Target, the bacterial hydrogenase expression/formation protein HupF/C: MCLAIPGRILELRDDRMALVDMGGITRRVSLDLLEGVGVGDWVTIHVGFAISRIDETEARQTLELLRQIADAMEDPALAGLPVDEPSQAPESRGGPRALR

Starting design, a 72-residue minibinder: SREFARRMLRILRRLLRRSRDSGNERAYRIVKRFLDELEYLAEELGYTDEELEEAFAETGFFEYMRAIARAQ

The site centers on a target helix presenting polar E58 and Q61, then hydrophobic L65, L66, I69 and M73. Binder helices 1, 2 and 4 lie against it, while helix 3 meets the target's N-terminus. All structures and effects on binding are computed, not measured. Mutations are always in the binder, and each variant is compared with the template, the best design so far.

## Variant 1

What E to Y at position 63 does is reduce predicted binding. This helix 4 glutamate forms a salt bridge with target R27, which neutral tyrosine cannot replace. The variant has no reliable placement on the target.

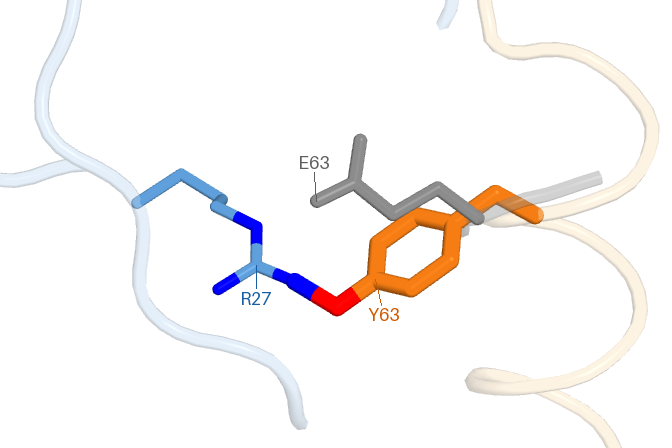
E to Y at position 63 beside target R27, with the old side chain gray, the new one orange and target residues blue. Only one of the repeated predictions is pictured each time, with dashes for its possible hydrogen bonds; the text counts only contacts that most of the models share.

## Variant 2

Predicted binding under E to V at position 58 is impaired. The glutamate, in helix 3, only grazes target V47, so contacts do not explain why the modelled complex becomes uncertain.

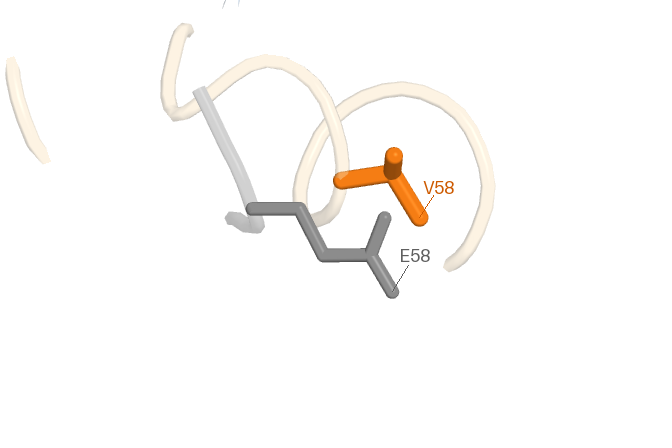
E to V at position 58, with no target residue near enough to draw.

## Variant 3

Combining I to V at position 30 with I to T at position 68 disfavors modelled binding. Binder I30 rests on target Q61, T62 and L65, and binder I68 on target R67. Both replacements remove nonpolar surface, and either may account for the unresolved binding mode.

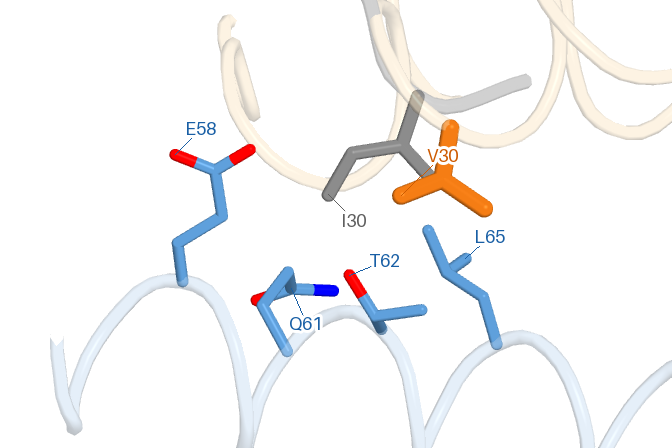
I to V at position 30, overlaid on the earlier pose, with target E58, Q61, T62 and L65.

## Variant 4

R to Q at position 6 with I to S at position 30 leaves predicted binding about as it was. Position 6 makes no lasting contact, and serine only brushes target Q61 and L65. The binder resettles, with its F34 reaching target L65 and helix 1 giving up some contact with target M73. The new packing may offset the losses.

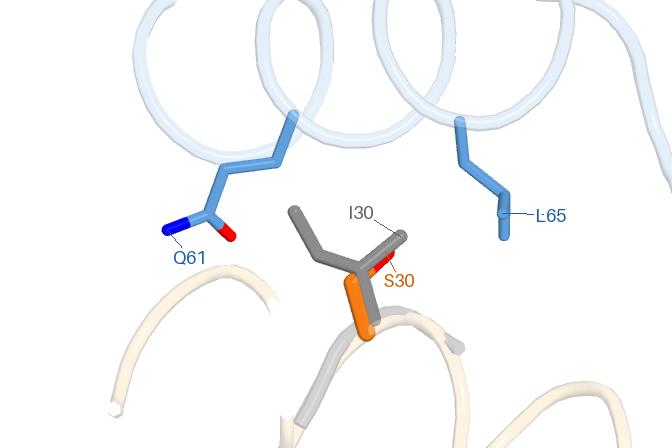
I to S at position 30, the old binder overlaid on the new pose, with target Q61 and L65.

## Variant 5

Computed binding under R to Y at position 26 and I to S at position 30 is impaired, and no dependable complex emerges. Since serine is tolerated in variant 4, the likelier cause is losing binder R26, which forms salt bridges with target D55 and E58.

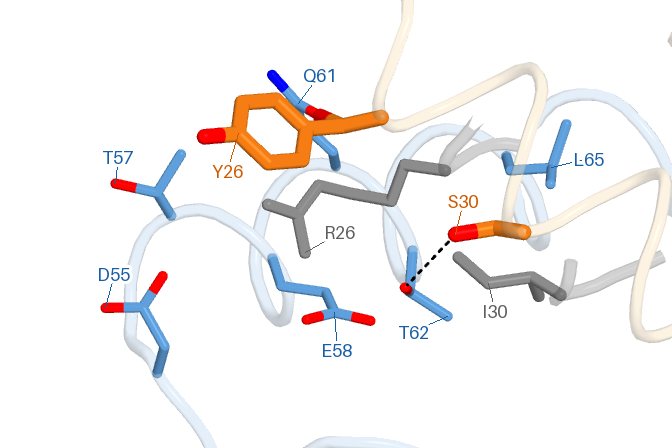
R to Y at position 26 and I to S at position 30, with target D55, T57, E58, Q61, T62 and L65.

## Variant 6

Pairing R to L at position 29 with T to N at position 59 disfavors predicted binding. Leucine cannot keep the arginine's salt bridge to target E58, and asparagine replaces a threonine resting on target M1. The docking becomes uncertain, and the effects cannot be separated.

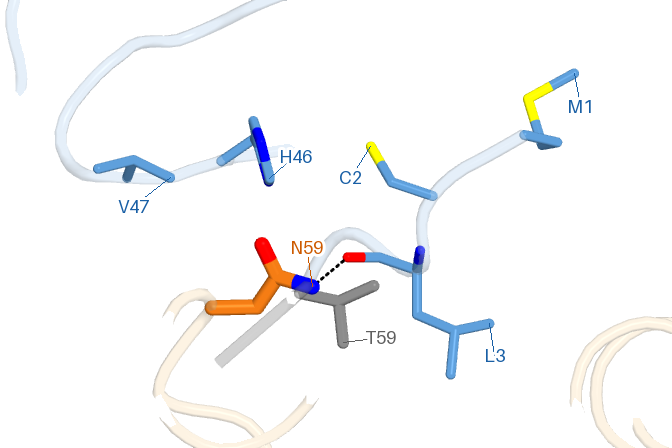
T to N at position 59, with target M1, C2, L3, H46 and V47.

## Variant 7

What A to D at position 27 does is boost predicted binding. Alanine simply touches target Q61, whereas aspartate hydrogen-bonds to it and also reaches target L65. Binder R18 gains a hydrogen bond to target Q68. A carboxylate suits the glutamine's amide, plausibly anchoring helix 2. This variant becomes the template.

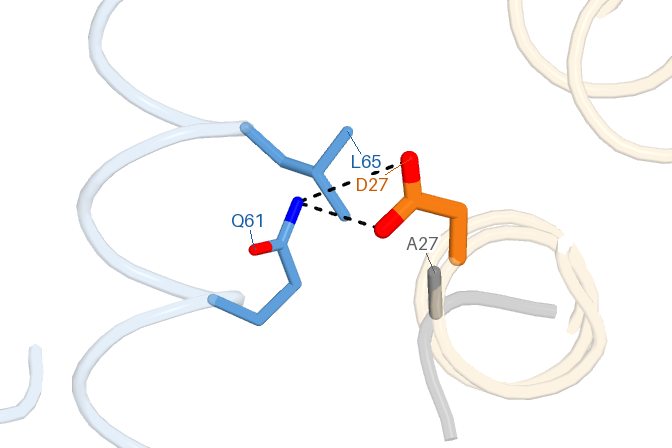
A to D at position 27, with target Q61 and L65.

## Variant 8

Modelled binding under Y to F at position 64 and I to V at position 68 is roughly preserved. Phenylalanine loses the hydrogen bond to the target L63 backbone but keeps contact with target I5, L63 and L66, suggesting that the hydroxyl is dispensable. Position 68 trades target R67 for A70. The template stays.

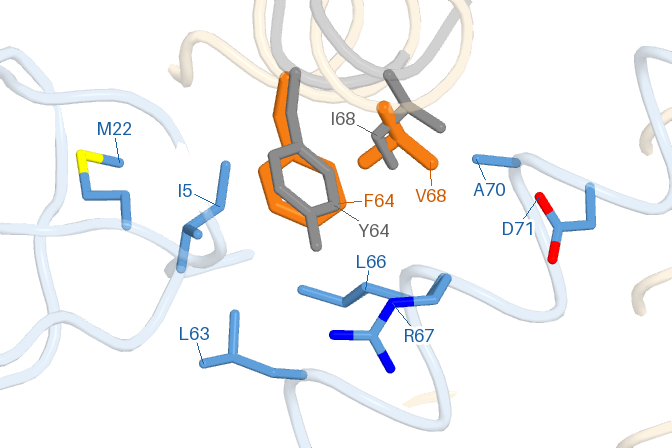
Y to F at position 64 and I to V at position 68, with target I5, M22, L63, L66, R67, A70 and D71.

## Variant 9

Introducing F to M at position 56 and E to R at position 58 disfavors computed binding. The phenylalanine lies against target L3, but neither new residue holds a contact, and the binder moves. Losing the ring may matter, though position 58 is also sensitive in variant 2.

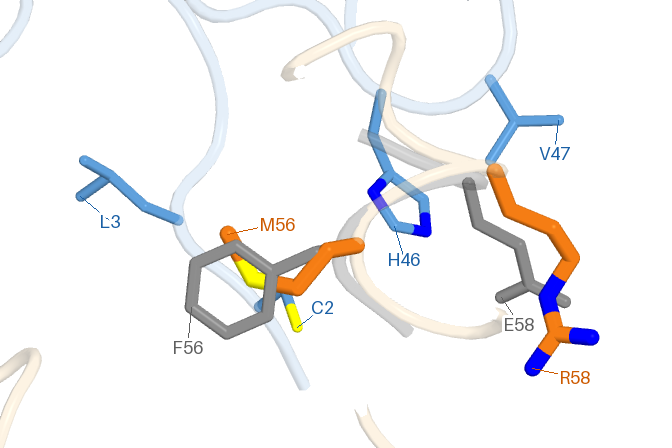
F to M at position 56 and E to R at position 58, with target C2, L3, H46 and V47.

## Variant 10

What A to L at position 69 does is reduce expected binding. Unlike alanine, leucine reaches target A70 and E74, but the binder shifts and its M65 leaves target M73. The added bulk probably displaces helix 4.

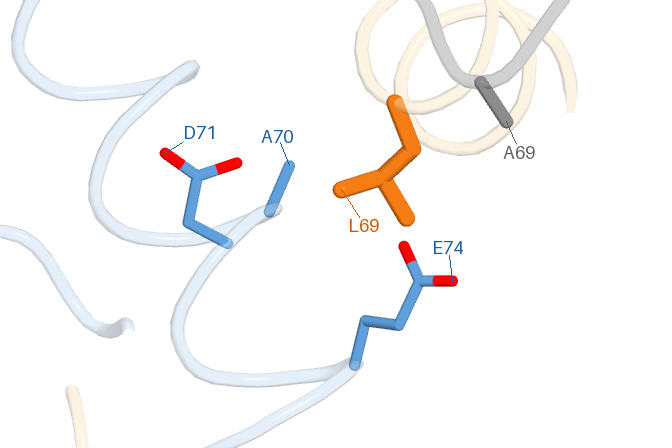
A to L at position 69, with target A70, D71 and E74.

## Variant 11

Predicted binding under R to F at position 13 and R to Y at position 26 is severely impaired, with no credible docking. Binder R13 has no persistent contact, while binder R26 pairs with target E58. As in variant 5, the lost salt bridge is suspect, although phenylalanine may contribute.

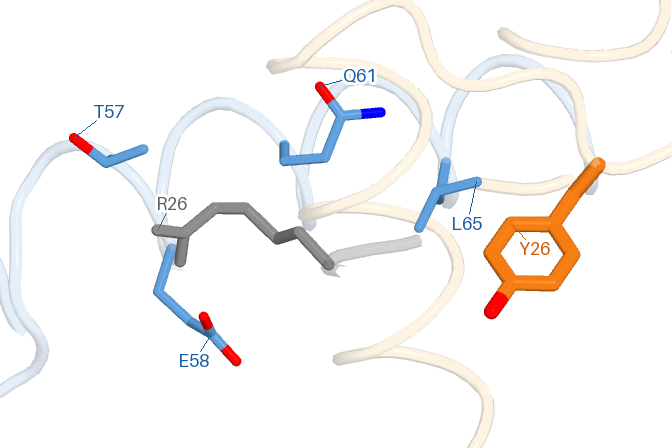
R to Y at position 26, overlaid on the earlier pose, with target T57, E58, Q61 and L65.

## Variant 12

E to F at position 43 disfavors modelled binding and leaves the binder's placement uncertain. This helix 2 glutamate has no regular target partner, so contacts offer no explanation.

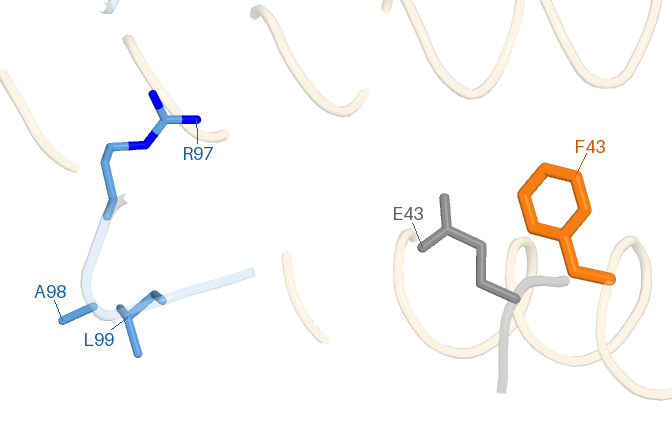
E to F at position 43, with target R97, A98 and L99.

## Variant 13

Together, E to D at position 37 and M to Q at position 65 greatly boost predicted binding. Aspartate settles against target C2, which glutamate only skims. Methionine touches target A70 and M73, whereas glutamine's amide hydrogen-bonds to the A70 backbone. Binder F34 and F61 gain contact with target I69 and A70, respectively. Either mutation could drive the gain, and both enter the template.

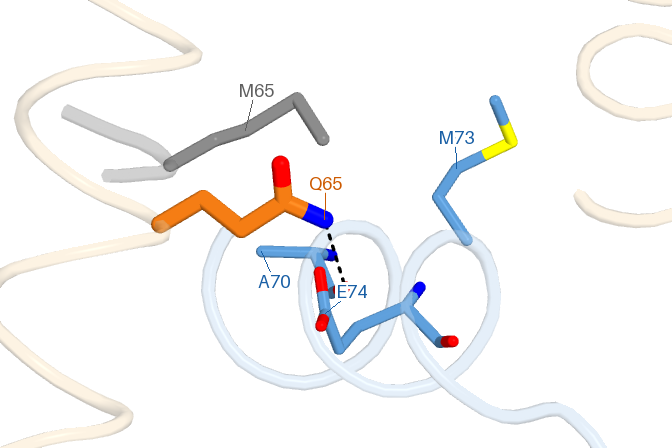
M to Q at position 65, with target A70, M73 and E74.

## Variant 14

Computed binding under T to S at position 59 and I to V at position 68 is improved. Each side chain loses a carbon yet keeps its partner, target L3 and R67 respectively, so contacts do not explain the gain. Both mutations are carried forward.

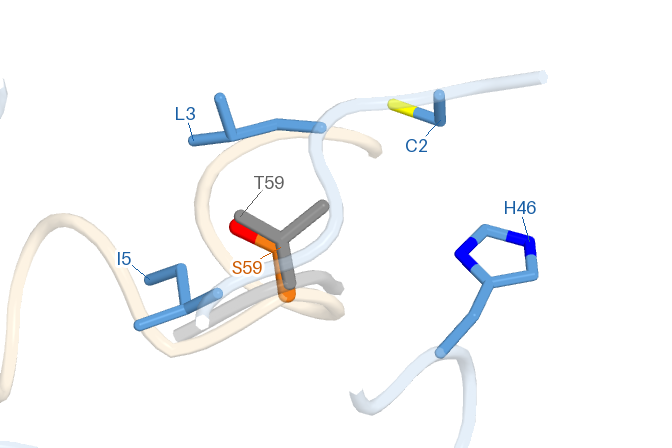
T to S at position 59, with target C2, L3, I5 and H46.

## Variant 15

Combining Y to T at position 64 with Q to E at position 65 disfavors predicted binding. Tyrosine covers target G23, L63, L66 and R67, and glutamine hydrogen-bonds to target E74 and the A70 backbone. Both positions disengage as the binder moves. Threonine is probably too small, and glutamate may repel target E74.

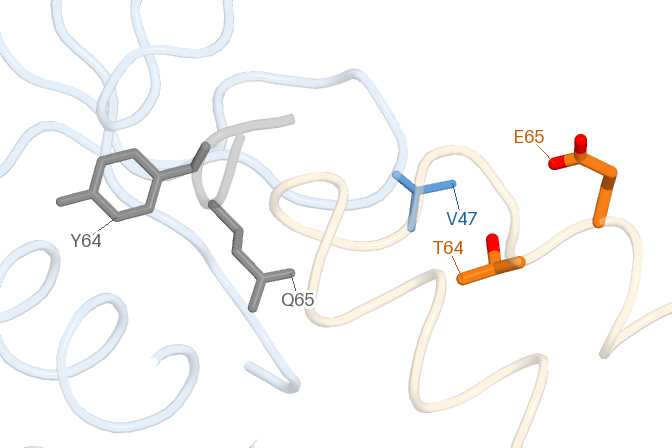
Y to T at position 64 and Q to E at position 65, the old binder overlaid on the new pose, with target V47.

## Variant 16

D to P at position 27 with F to M at position 56 sharply reduces expected binding, leaving no trustworthy complex. Proline cannot keep the hydrogen bond to target Q61 and may distort helix 2. The ring against target L3 is also removed, so the cause is unresolved.

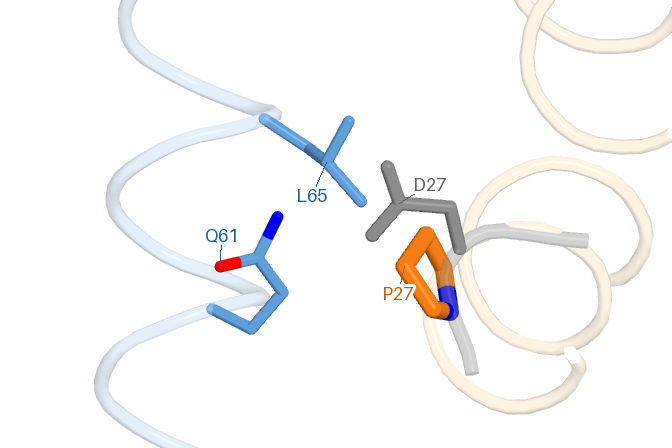
D to P at position 27, overlaid on the earlier pose, with target Q61 and L65.

## Variant 17

Predicted binding under A to H at position 55 is essentially preserved. Histidine lies against target C2, which alanine scarcely reaches, but this contact apparently adds little. The template stays.

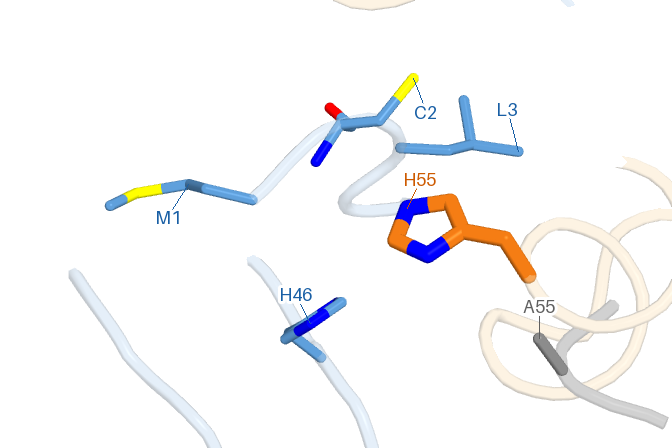
A to H at position 55, with target M1, C2, L3 and H46.

## Variant 18

Introducing L to M at position 15 and I to M at position 30 strongly disfavors modelled binding. Position 15 keeps target I69 but exchanges L81 for L65 and Q68, while position 30 loses target E58 and Q61. The binder shifts, and its I11 leaves target I69. The longer, flexible methionines may fit poorly, though neither is tested alone.

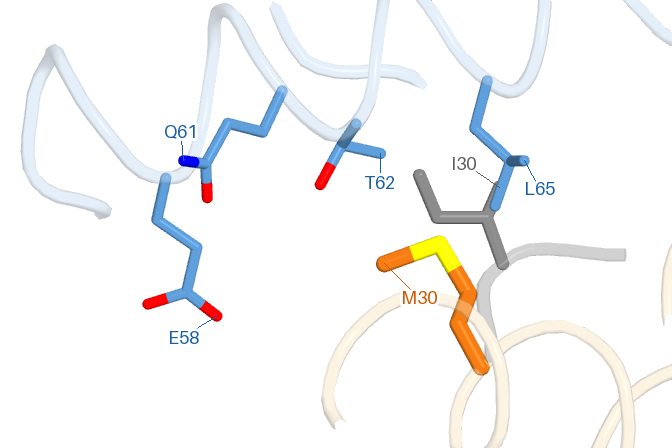
I to M at position 30, with target E58, Q61, T62 and L65.

## Final design and preferences of the target

The best design is variant 14, with a confidently modelled interface and predicted binding far above the start: SREFARRMLRILRRLLRRSRDSGNERDYRIVKRFLDDLEYLAEELGYTDEELEEAFAESGFFEYQRAVARAQ

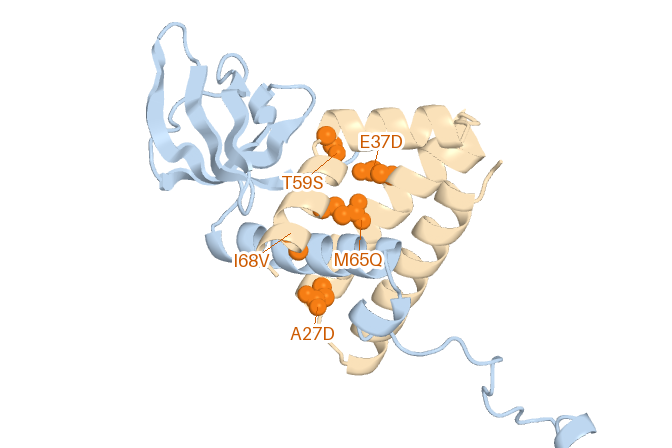
The final complex, with the target pale blue, the binder pale orange and side chains that differ from the start as orange spheres.

The predictions favor a hydrophobic center flanked by matched polar groups. Binder F4, M8, I11, L12 and L15 cover the target's I69 and M73 patch, and binder F34, F56 and F61 surround target L3. Position 64 appears to need an aromatic ring against target L63 and L66. Position 30 accepts isoleucine or, in an early background, serine.

At the edges, the predictions favor arginines at binder positions 26 and 29 facing target E58, aspartate at 27 for target Q61, and glutamate at 63 for target R27. Binder R10, R14 and R17 also pair with target D84, though untested by mutation. Binder D37 with Q65, and S59 with V68, are favored as pairs.

The predictions argue against removing salt bridges, enlarging position 69, or replacing binder E43 or E58 with hydrophobic residues. On evidence from paired mutations only, they also discourage proline at 27, methionine at 15, 30 or 56, threonine at 64 and glutamate at 65.